Client: The target is a bacterial FeoA family protein: MVPLAMCKEGEKVVVKGITGGRGIRTRLEGLGIVPGTVMEVLKSGPGPVVVKINGSRVALGFGEAMKIYVEEGA

The starting nanobody, numbered sequentially, is: EVQLVESGGGLVQPGRSLTLSCAASGFTISDYIMGWYRQAPGKQRELVAAIPDDIPSYADSVKGRFTISRDNAKNSIYLQMNSLRPEDTALYYCAAYEDDGDDDPYWGQGTQVTVSS

Computed backbone of the complex, before any changes:
């Protein structure tokens, strides 16, 4: 289980948990990011992380991506 | 002025150890997400280790060999690198991300680590 920010481009992952306060959890839930959400990492590196969720592209800040814990192999 | 200063790099033989240090000034590291990146010649900069909530995370290529630590009293982070390999040769950067920020991190100047016979 690793932070989303450490995943490589092209990986498919499943969200296992979100750390941090209620504000970040509410914001991510509004984007469809909850435990069980399947994502594909489209861009990884310094700065924003871009993922694909159900055909939509979502950009996440590094801080957000470090607080989303995932498992590989979705 | 925000400043990150890395030190501790050098030329070492395979299998040896180095400790990198990153001293921060102009901000308090406990308010930031601190991490180490590296960039080898001809490669993209990659995240090596980070410590967002006092629970460190590592790239697979360094797990079990590298240890990130934080000393809030010295406003510094460290990277203990053991069992060094030629593949670890890179310019190592300290980075500081604002919590909840979307901006690029603050970067240090980098410290060179060369692992060669």
């Amino acid at each position: 289980m690793v932070p989303l920010a450490m995943c490589k481009e092209g990986e498919k992952v499943v969200v296992k948990g979100i750390t941090g306060g209620r504000g970040i959890r509410t914001r991510l839930e509004g984007l469809g990011i909850v435990p069980g959400t399947v994502m594909e990492v489209l861009k990884s590196g310094p700065g924003p992380v871009v993922v694909k969720i159900n055909g939509s592209r979502v950009a996440l800040g590094f801080g957000e991506a470090m607080k989303i814990y995932v498992e590989e192999g979705a | 002025e925000v400043q990150l200063v890395e030190s501790g790099g050098g030329l070492v033989q395979p299998g040896r150890s180095l400790t990198l240090s990153c001293a921060a000034s102009g901000f308090t590291i406990s308010d930031y997400i601190m991490g180490w990146y590296r960039q080898a010649p001809g490669k993209q900069r990659e995240l090596v280790a980070a410590i967002p909530d006092d629970i460190p995370s590592y790239a697979d290529s360094v797990k079990g060999r590298f240890t990130i630590s934080r000393d809030n009293a010295k406003n510094s982070i460290y990277l203990q690198m053991n069992s060094l390999r030629p593949e670890d040769t890179a310019l190592y950067y300290c980075a500081a991300y604002e919590d909840d920020g979307d901006d690029d991190p603050y970067w240090g100047q980098g410290t060179q680590v060369t692992v060669s016979s």

How does it sit?

Consultant: Every structure and binding verdict here comes from computation, not measurement. Binder framework residues Y37, R45 and W107 gather around target P46. Binder L47 meets target M6 and F62, P52 meets target M66, and S57 meets target P3 and M6. In CDR3, Y97 rests on target F62, D99 forms a salt bridge with target K67, and D102 lies near the similarly charged target E64.

Client: What about P to D at position 52 with D to Y at position 103?

Consultant: Predicted binding is stronger, so this variant becomes the parent for further changes. D52 trades target M66 for a salt bridge with target K67, which binder D99 releases. Position 103, previously unengaged, now lies against target G47, P48, L60 and G61, with a backbone hydrogen bond to G47. Binder A50 gains target F62, and D100 gains target G63. Neither change can take sole credit.

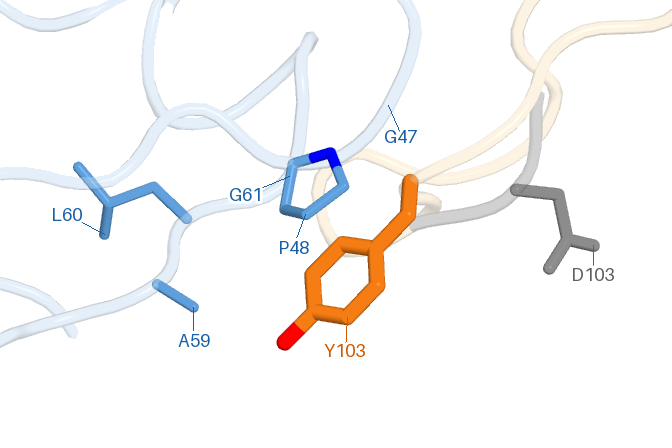
D to Y at position 103, with the old side chain gray, the new orange, and target G47, P48, A59, L60 and G61 blue. The close-ups each come from a single predicted structure, whose polar contacts are dashed; only those that persist from model to model count as bonds in the text.

Client: And Y to L at position 58?

Consultant: It scores level with the parent, which stays. Either side chain only grazes target M6.

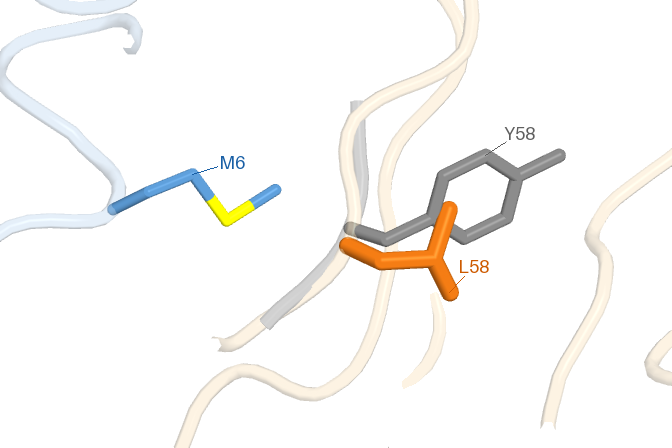
Y to L at position 58, beside target M6.

Client: S to T at position 57 with Y to F at position 97?

Consultant: The calculation strongly disfavors it. In the parent, these residues touch target P3, M6 and F62. The variant cannot be placed reliably, so no new contacts explain the cost of these conservative changes.

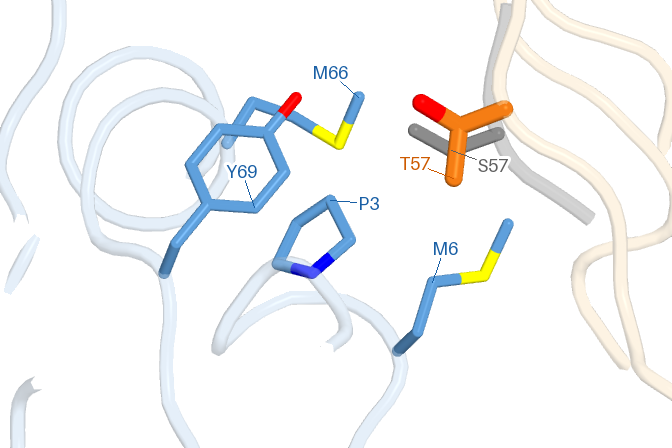
S to T at position 57, with target P3, M6, M66 and Y69.

Client: A to I at position 50 with D to H at position 100?

Consultant: Predicted affinity falls. I50 still touches target F62 and M66. D100 had backbone hydrogen bonds to target G63 and E64, contact with target I24 and a salt bridge to target K67; H100 merely rests against G63. That loss, or crowding at 50, could be responsible.

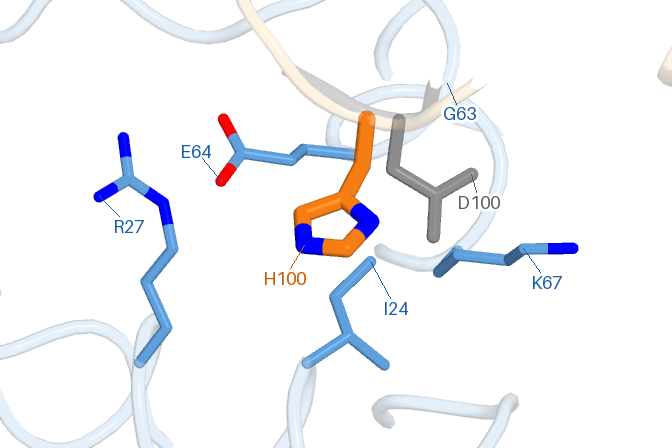
D to H at position 100, with target I24, G63, E64 and K67.

Client: I to E at position 33 with D to N at position 100?

Consultant: This underperforms in silico. N100 keeps the backbone bonds but reduces the salt bridge with target K67 to a hydrogen bond. E33 stays against target F62 and G63 and adds its own bridge to K67, apparently without compensating.

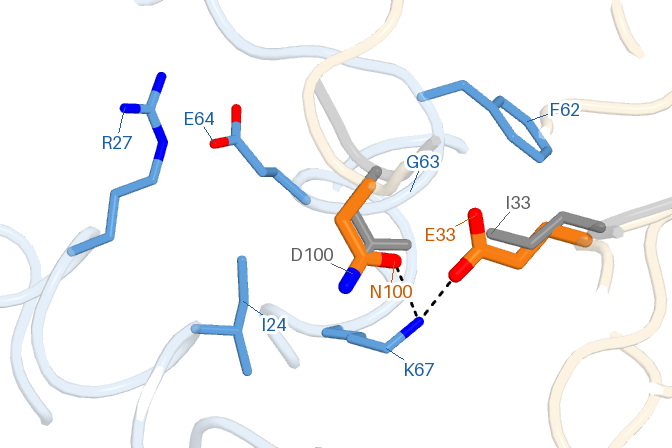
D to N at position 100 and I to E at position 33, with target F62, G63 and K67.

Client: D to W at position 52 with D to Q at position 102?

Consultant: Predicted binding is essentially unchanged, and the parent stays. W52 replaces a salt bridge with packing against target T19 and K67, perhaps an even trade. Q102 retains the hydrogen bond to target F62, which uses only backbone atoms.

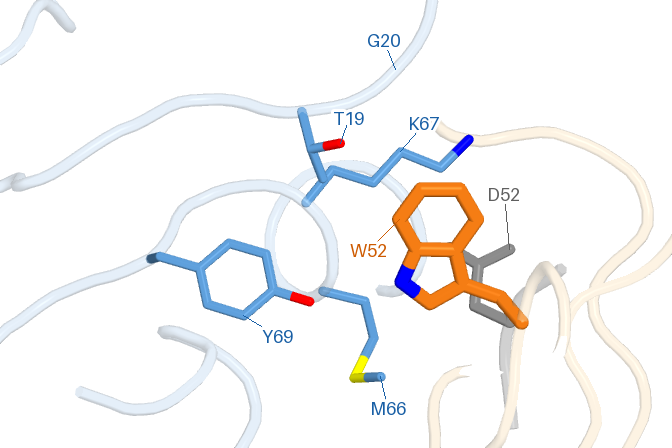
D to W at position 52, near target T19 and K67.

Client: I to T at position 55 with G to F at position 101?

Consultant: Predicted affinity rises, and both changes carry forward. Position 55 still only brushes target Y69. Where glycine hardly reached the target, F101 lies against target R27 and E64. Its ring plausibly covers their aliphatic stretches, though its contribution is not isolated.

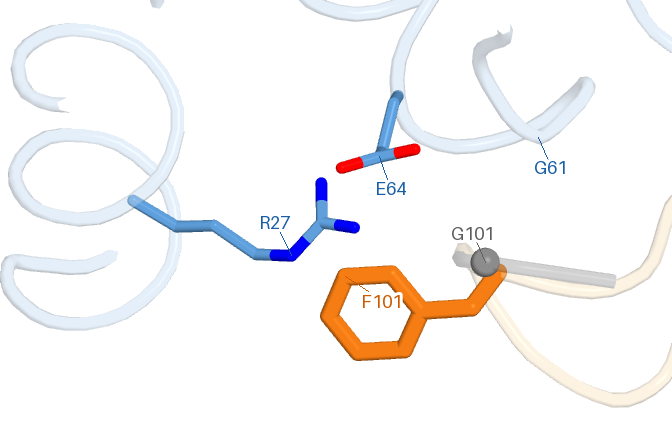
G to F at position 101, with target R27, G61 and E64.

Client: S to I at position 57 with A to W at position 59?

Consultant: It scores below the parent. I57 keeps target M6 but exchanges target P3 for M66, while W59 only skims target M6 and K8. Binder Y103 loses packing against target G47, so the added bulk may shift the fit.

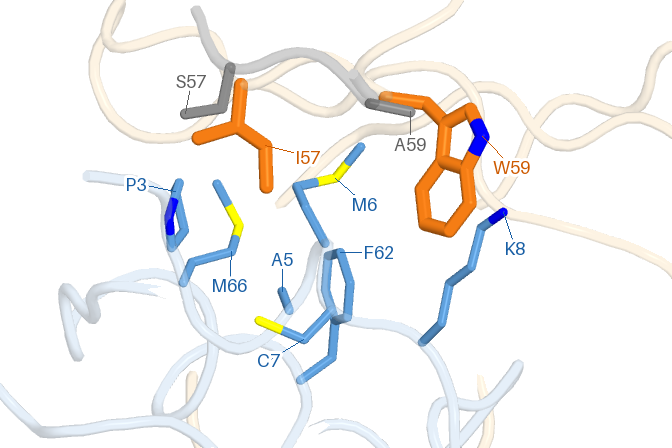
S to I at position 57 and A to W at position 59, with target P3, M6, K8 and M66.

Client: F to G at position 101 with Y to D at position 103?

Consultant: Predicted binding is much weaker. G101 gains a backbone bond to target F62, but the aromatic contacts with target R27, E64 and the patch around P48 disappear. Together, the rings appear to carry much of the interface.

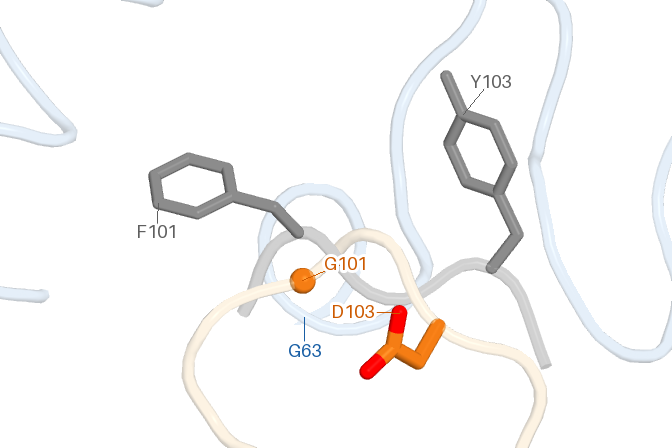
Y to D at position 103 and F to G at position 101, near target G63, with the old binder laid onto the new pose.

Client: A to K at position 50?

Consultant: This scores far below the parent. A50 sits against target F62 and M66, and the variant has no dependable placement. A long, charged side chain probably suits that hydrophobic spot poorly.

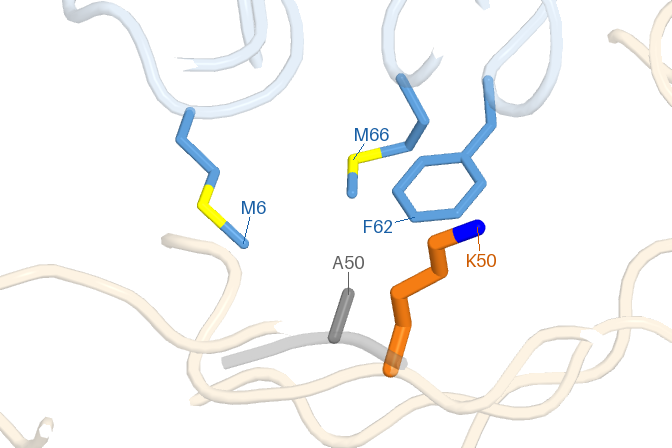
A to K at position 50, with target M6, F62 and M66.

Client: Y to R at position 58 with D to G at position 104?

Consultant: The calculation disfavors it. Position 58 remains at the edge of target M6. Position 104 loses a faint contact with target G47, and binder Y103 stops packing there. Glycine may loosen the loop, outweighing a new salt bridge between binder E46 and target K8.

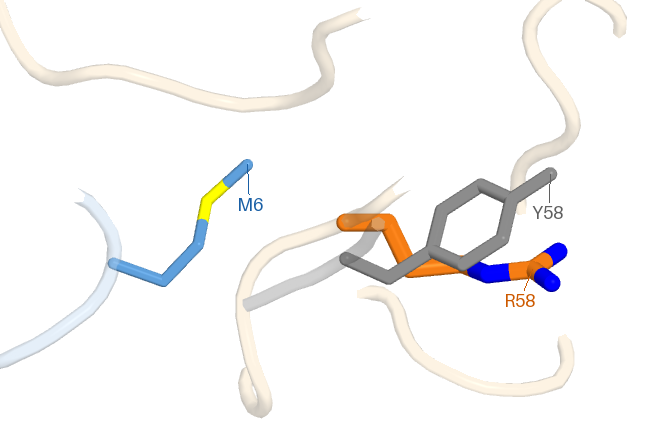
Y to R at position 58, beside target M6.

Client: D to N at position 100 with F to D at position 101?

Consultant: Predicted binding weakens. N100 keeps its backbone bonds but loses target I24 and the bridge to target K67. D101 replaces ring packing with a negative charge near target E64, probably adding repulsion.

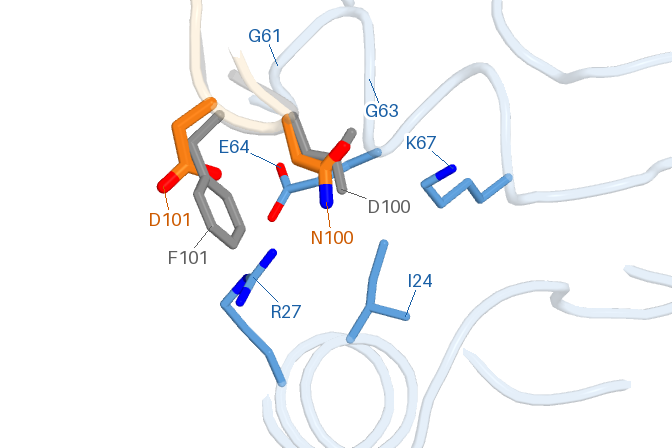
D to N at position 100 and F to D at position 101, with target I24, R27, E64 and K67.

Client: Y to L at position 58 with Y to W at position 103?

Consultant: The pair underperforms in silico. The change at 58 was neutral alone, which points to W103. It holds target G47 and P48 but swaps target L60 and G61 for A59, suggesting that the larger ring fits less well.

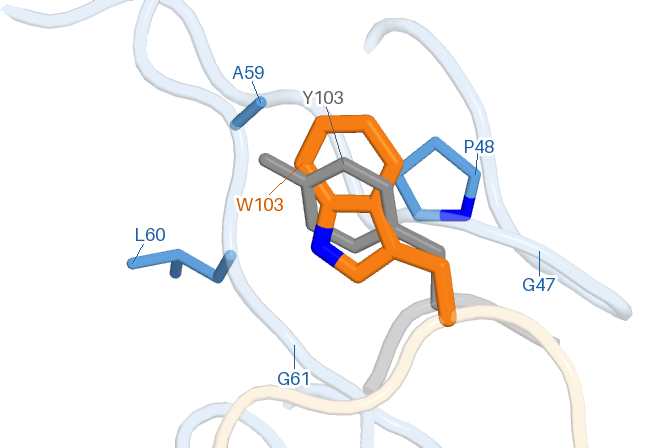
Y to W at position 103, with target G47, P48, A59, L60 and G61.

Client: S to A at position 57?

Consultant: The calculation favors it, making it the parent. A57 touches target P3 and M6 just as serine did. Shedding a hydroxyl likely suits these nonpolar neighbors.

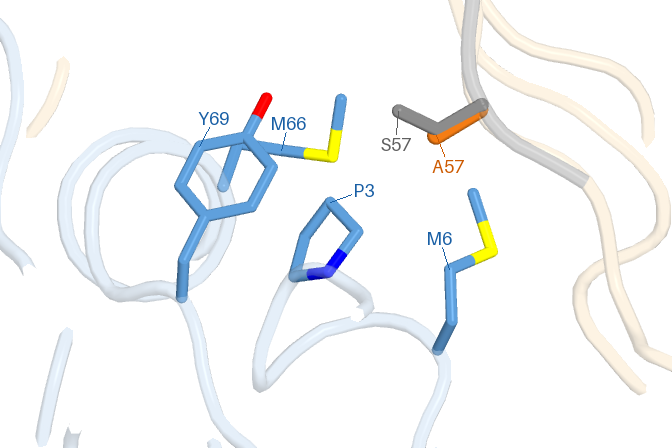
S to A at position 57, with target P3 and M6.

Client: I to V at position 33 with D to M at position 100?

Consultant: Predicted affinity drops. V33 retains target F62. M100 keeps the backbone bonds and touches target I24, G63, E64 and K67, but has no salt bridge. Packing seems not to replace the charge.

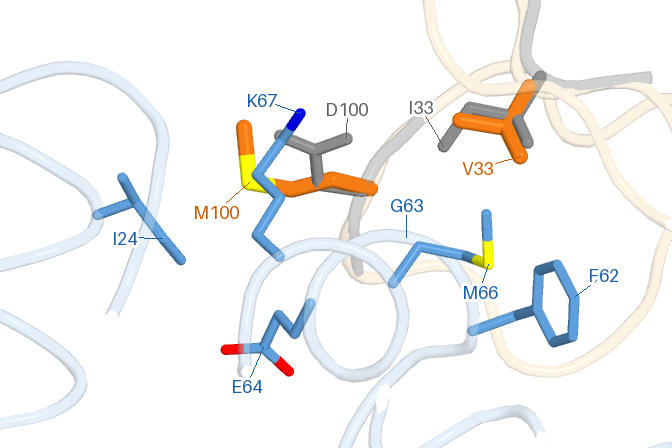
D to M at position 100 and I to V at position 33, with target I24, F62, E64 and K67.

Client: F to Q at position 101 with Y to L at position 103?

Consultant: It underperforms heavily in silico. Q101 still meets target R27 and E64, adding a hydrogen bond to R27. L103 retains only target P48 from tyrosine's broad patch, making it the likelier cause.

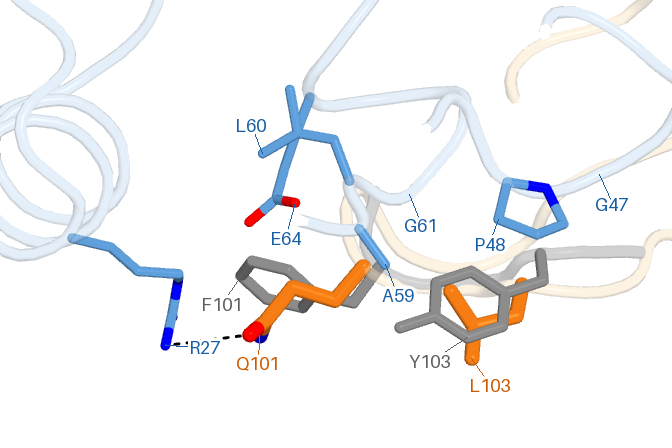
Y to L at position 103 and F to Q at position 101, with target R27, P48, L60 and E64.

Client: I to V at position 29 with D to G at position 53?

Consultant: This scores above the parent and replaces it. Neither position has a lasting target contact before or after, so contacts do not explain the gain.

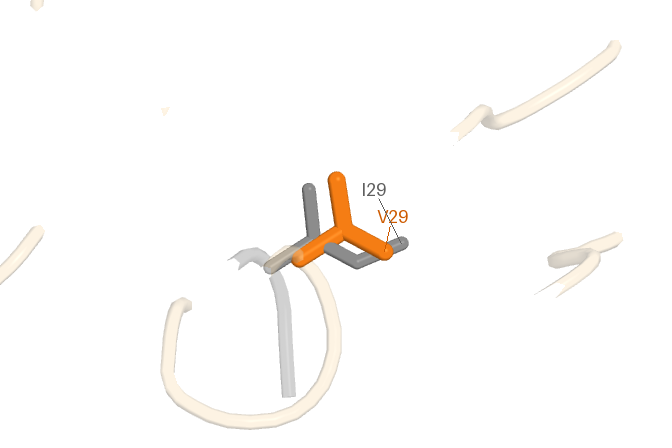
I to V at position 29, with no target residue close enough to draw.

Client: T to L at position 55 with Y to V at position 97?

Consultant: Predicted affinity falls sharply. L55 now settles against target Y69. V97 still touches target F62, but binder A50 no longer does. Tyrosine may support the packing there, although the two changes cannot be separated.

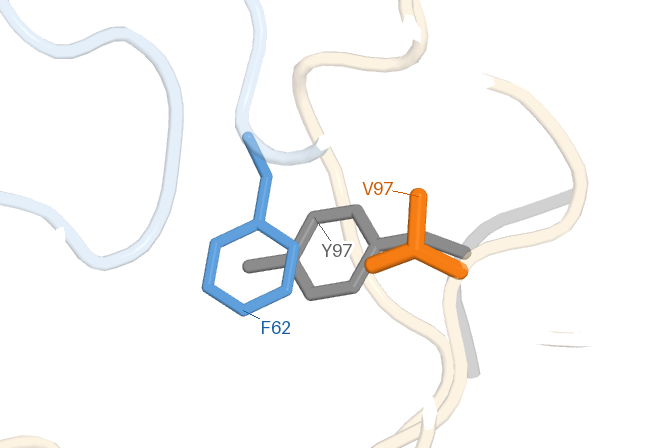
Y to V at position 97, beside target F62.

Client: D to W at position 52 with D to S at position 100?

Consultant: Predicted binding is far weaker. Both salt bridges to target K67 vanish, leaving packing from W52 and a hydrogen bond from S100, which also loses target I24. W52 was tolerated alongside D100, suggesting that this lysine needs an acidic partner.

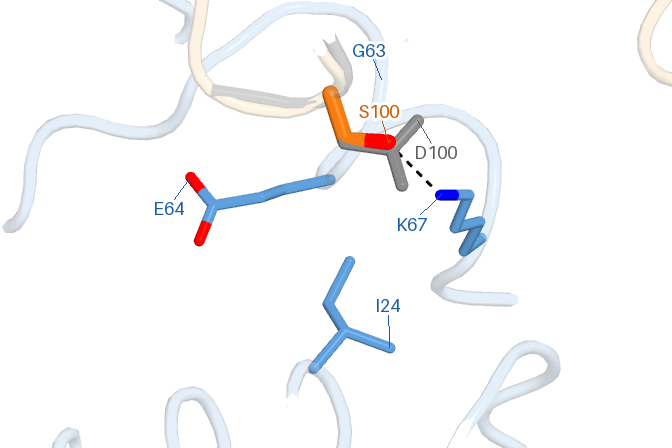
D to S at position 100, with target I24, G63, E64 and K67.

Client: Which design comes out best?

Consultant: The one carrying V29, D52, G53, T55, A57, F101 and Y103: EVQLVESGGGLVQPGRSLTLSCAASGFTVSDYIMGWYRQAPGKQRELVAAIDGDTPAYADSVKGRFTISRDNAKNSIYLQMNSLRPEDTALYYCAAYEDDFDYDPYWGQGTQVTVSS

Its predicted binding is far stronger than the starting design's, and its interface is modelled with confidence.

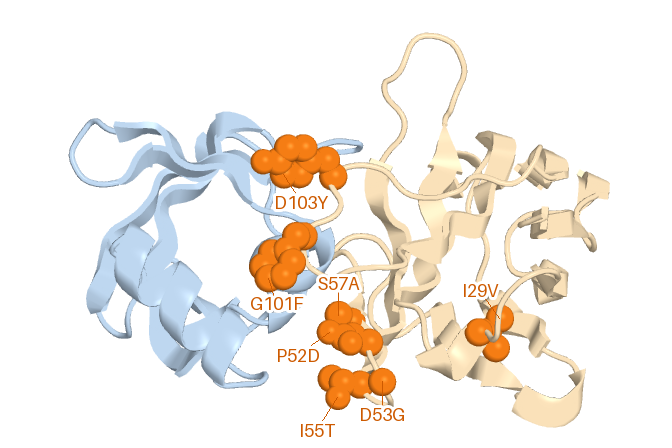
The final complex, with the target pale blue, the binder pale orange and side chains differing from the start as orange spheres.

Client: What does this target want from a binder?

Consultant: The predictions favor a CDR3 with aspartate at 100 for target K67, phenylalanine at 101 against target R27 and E64, and tyrosine at 103 across target G47, P48, L60 and G61. Binder positions 100 and 102 also make backbone bonds to target F62 through E64. Binder D52 supplies another, apparently more dispensable, salt bridge.

They also favor hydrophobic cover for target F62 from binder I33, L47, A50 and Y97, with small, nonpolar side chains at 50 and 57, while binder R45 and W107 flank target P46. They argue against lysine at 50 and, on evidence from paired changes, against bulk at 57, losing the charge at 100, acids at 101 or 103, and replacing the tyrosine at 97 or 103.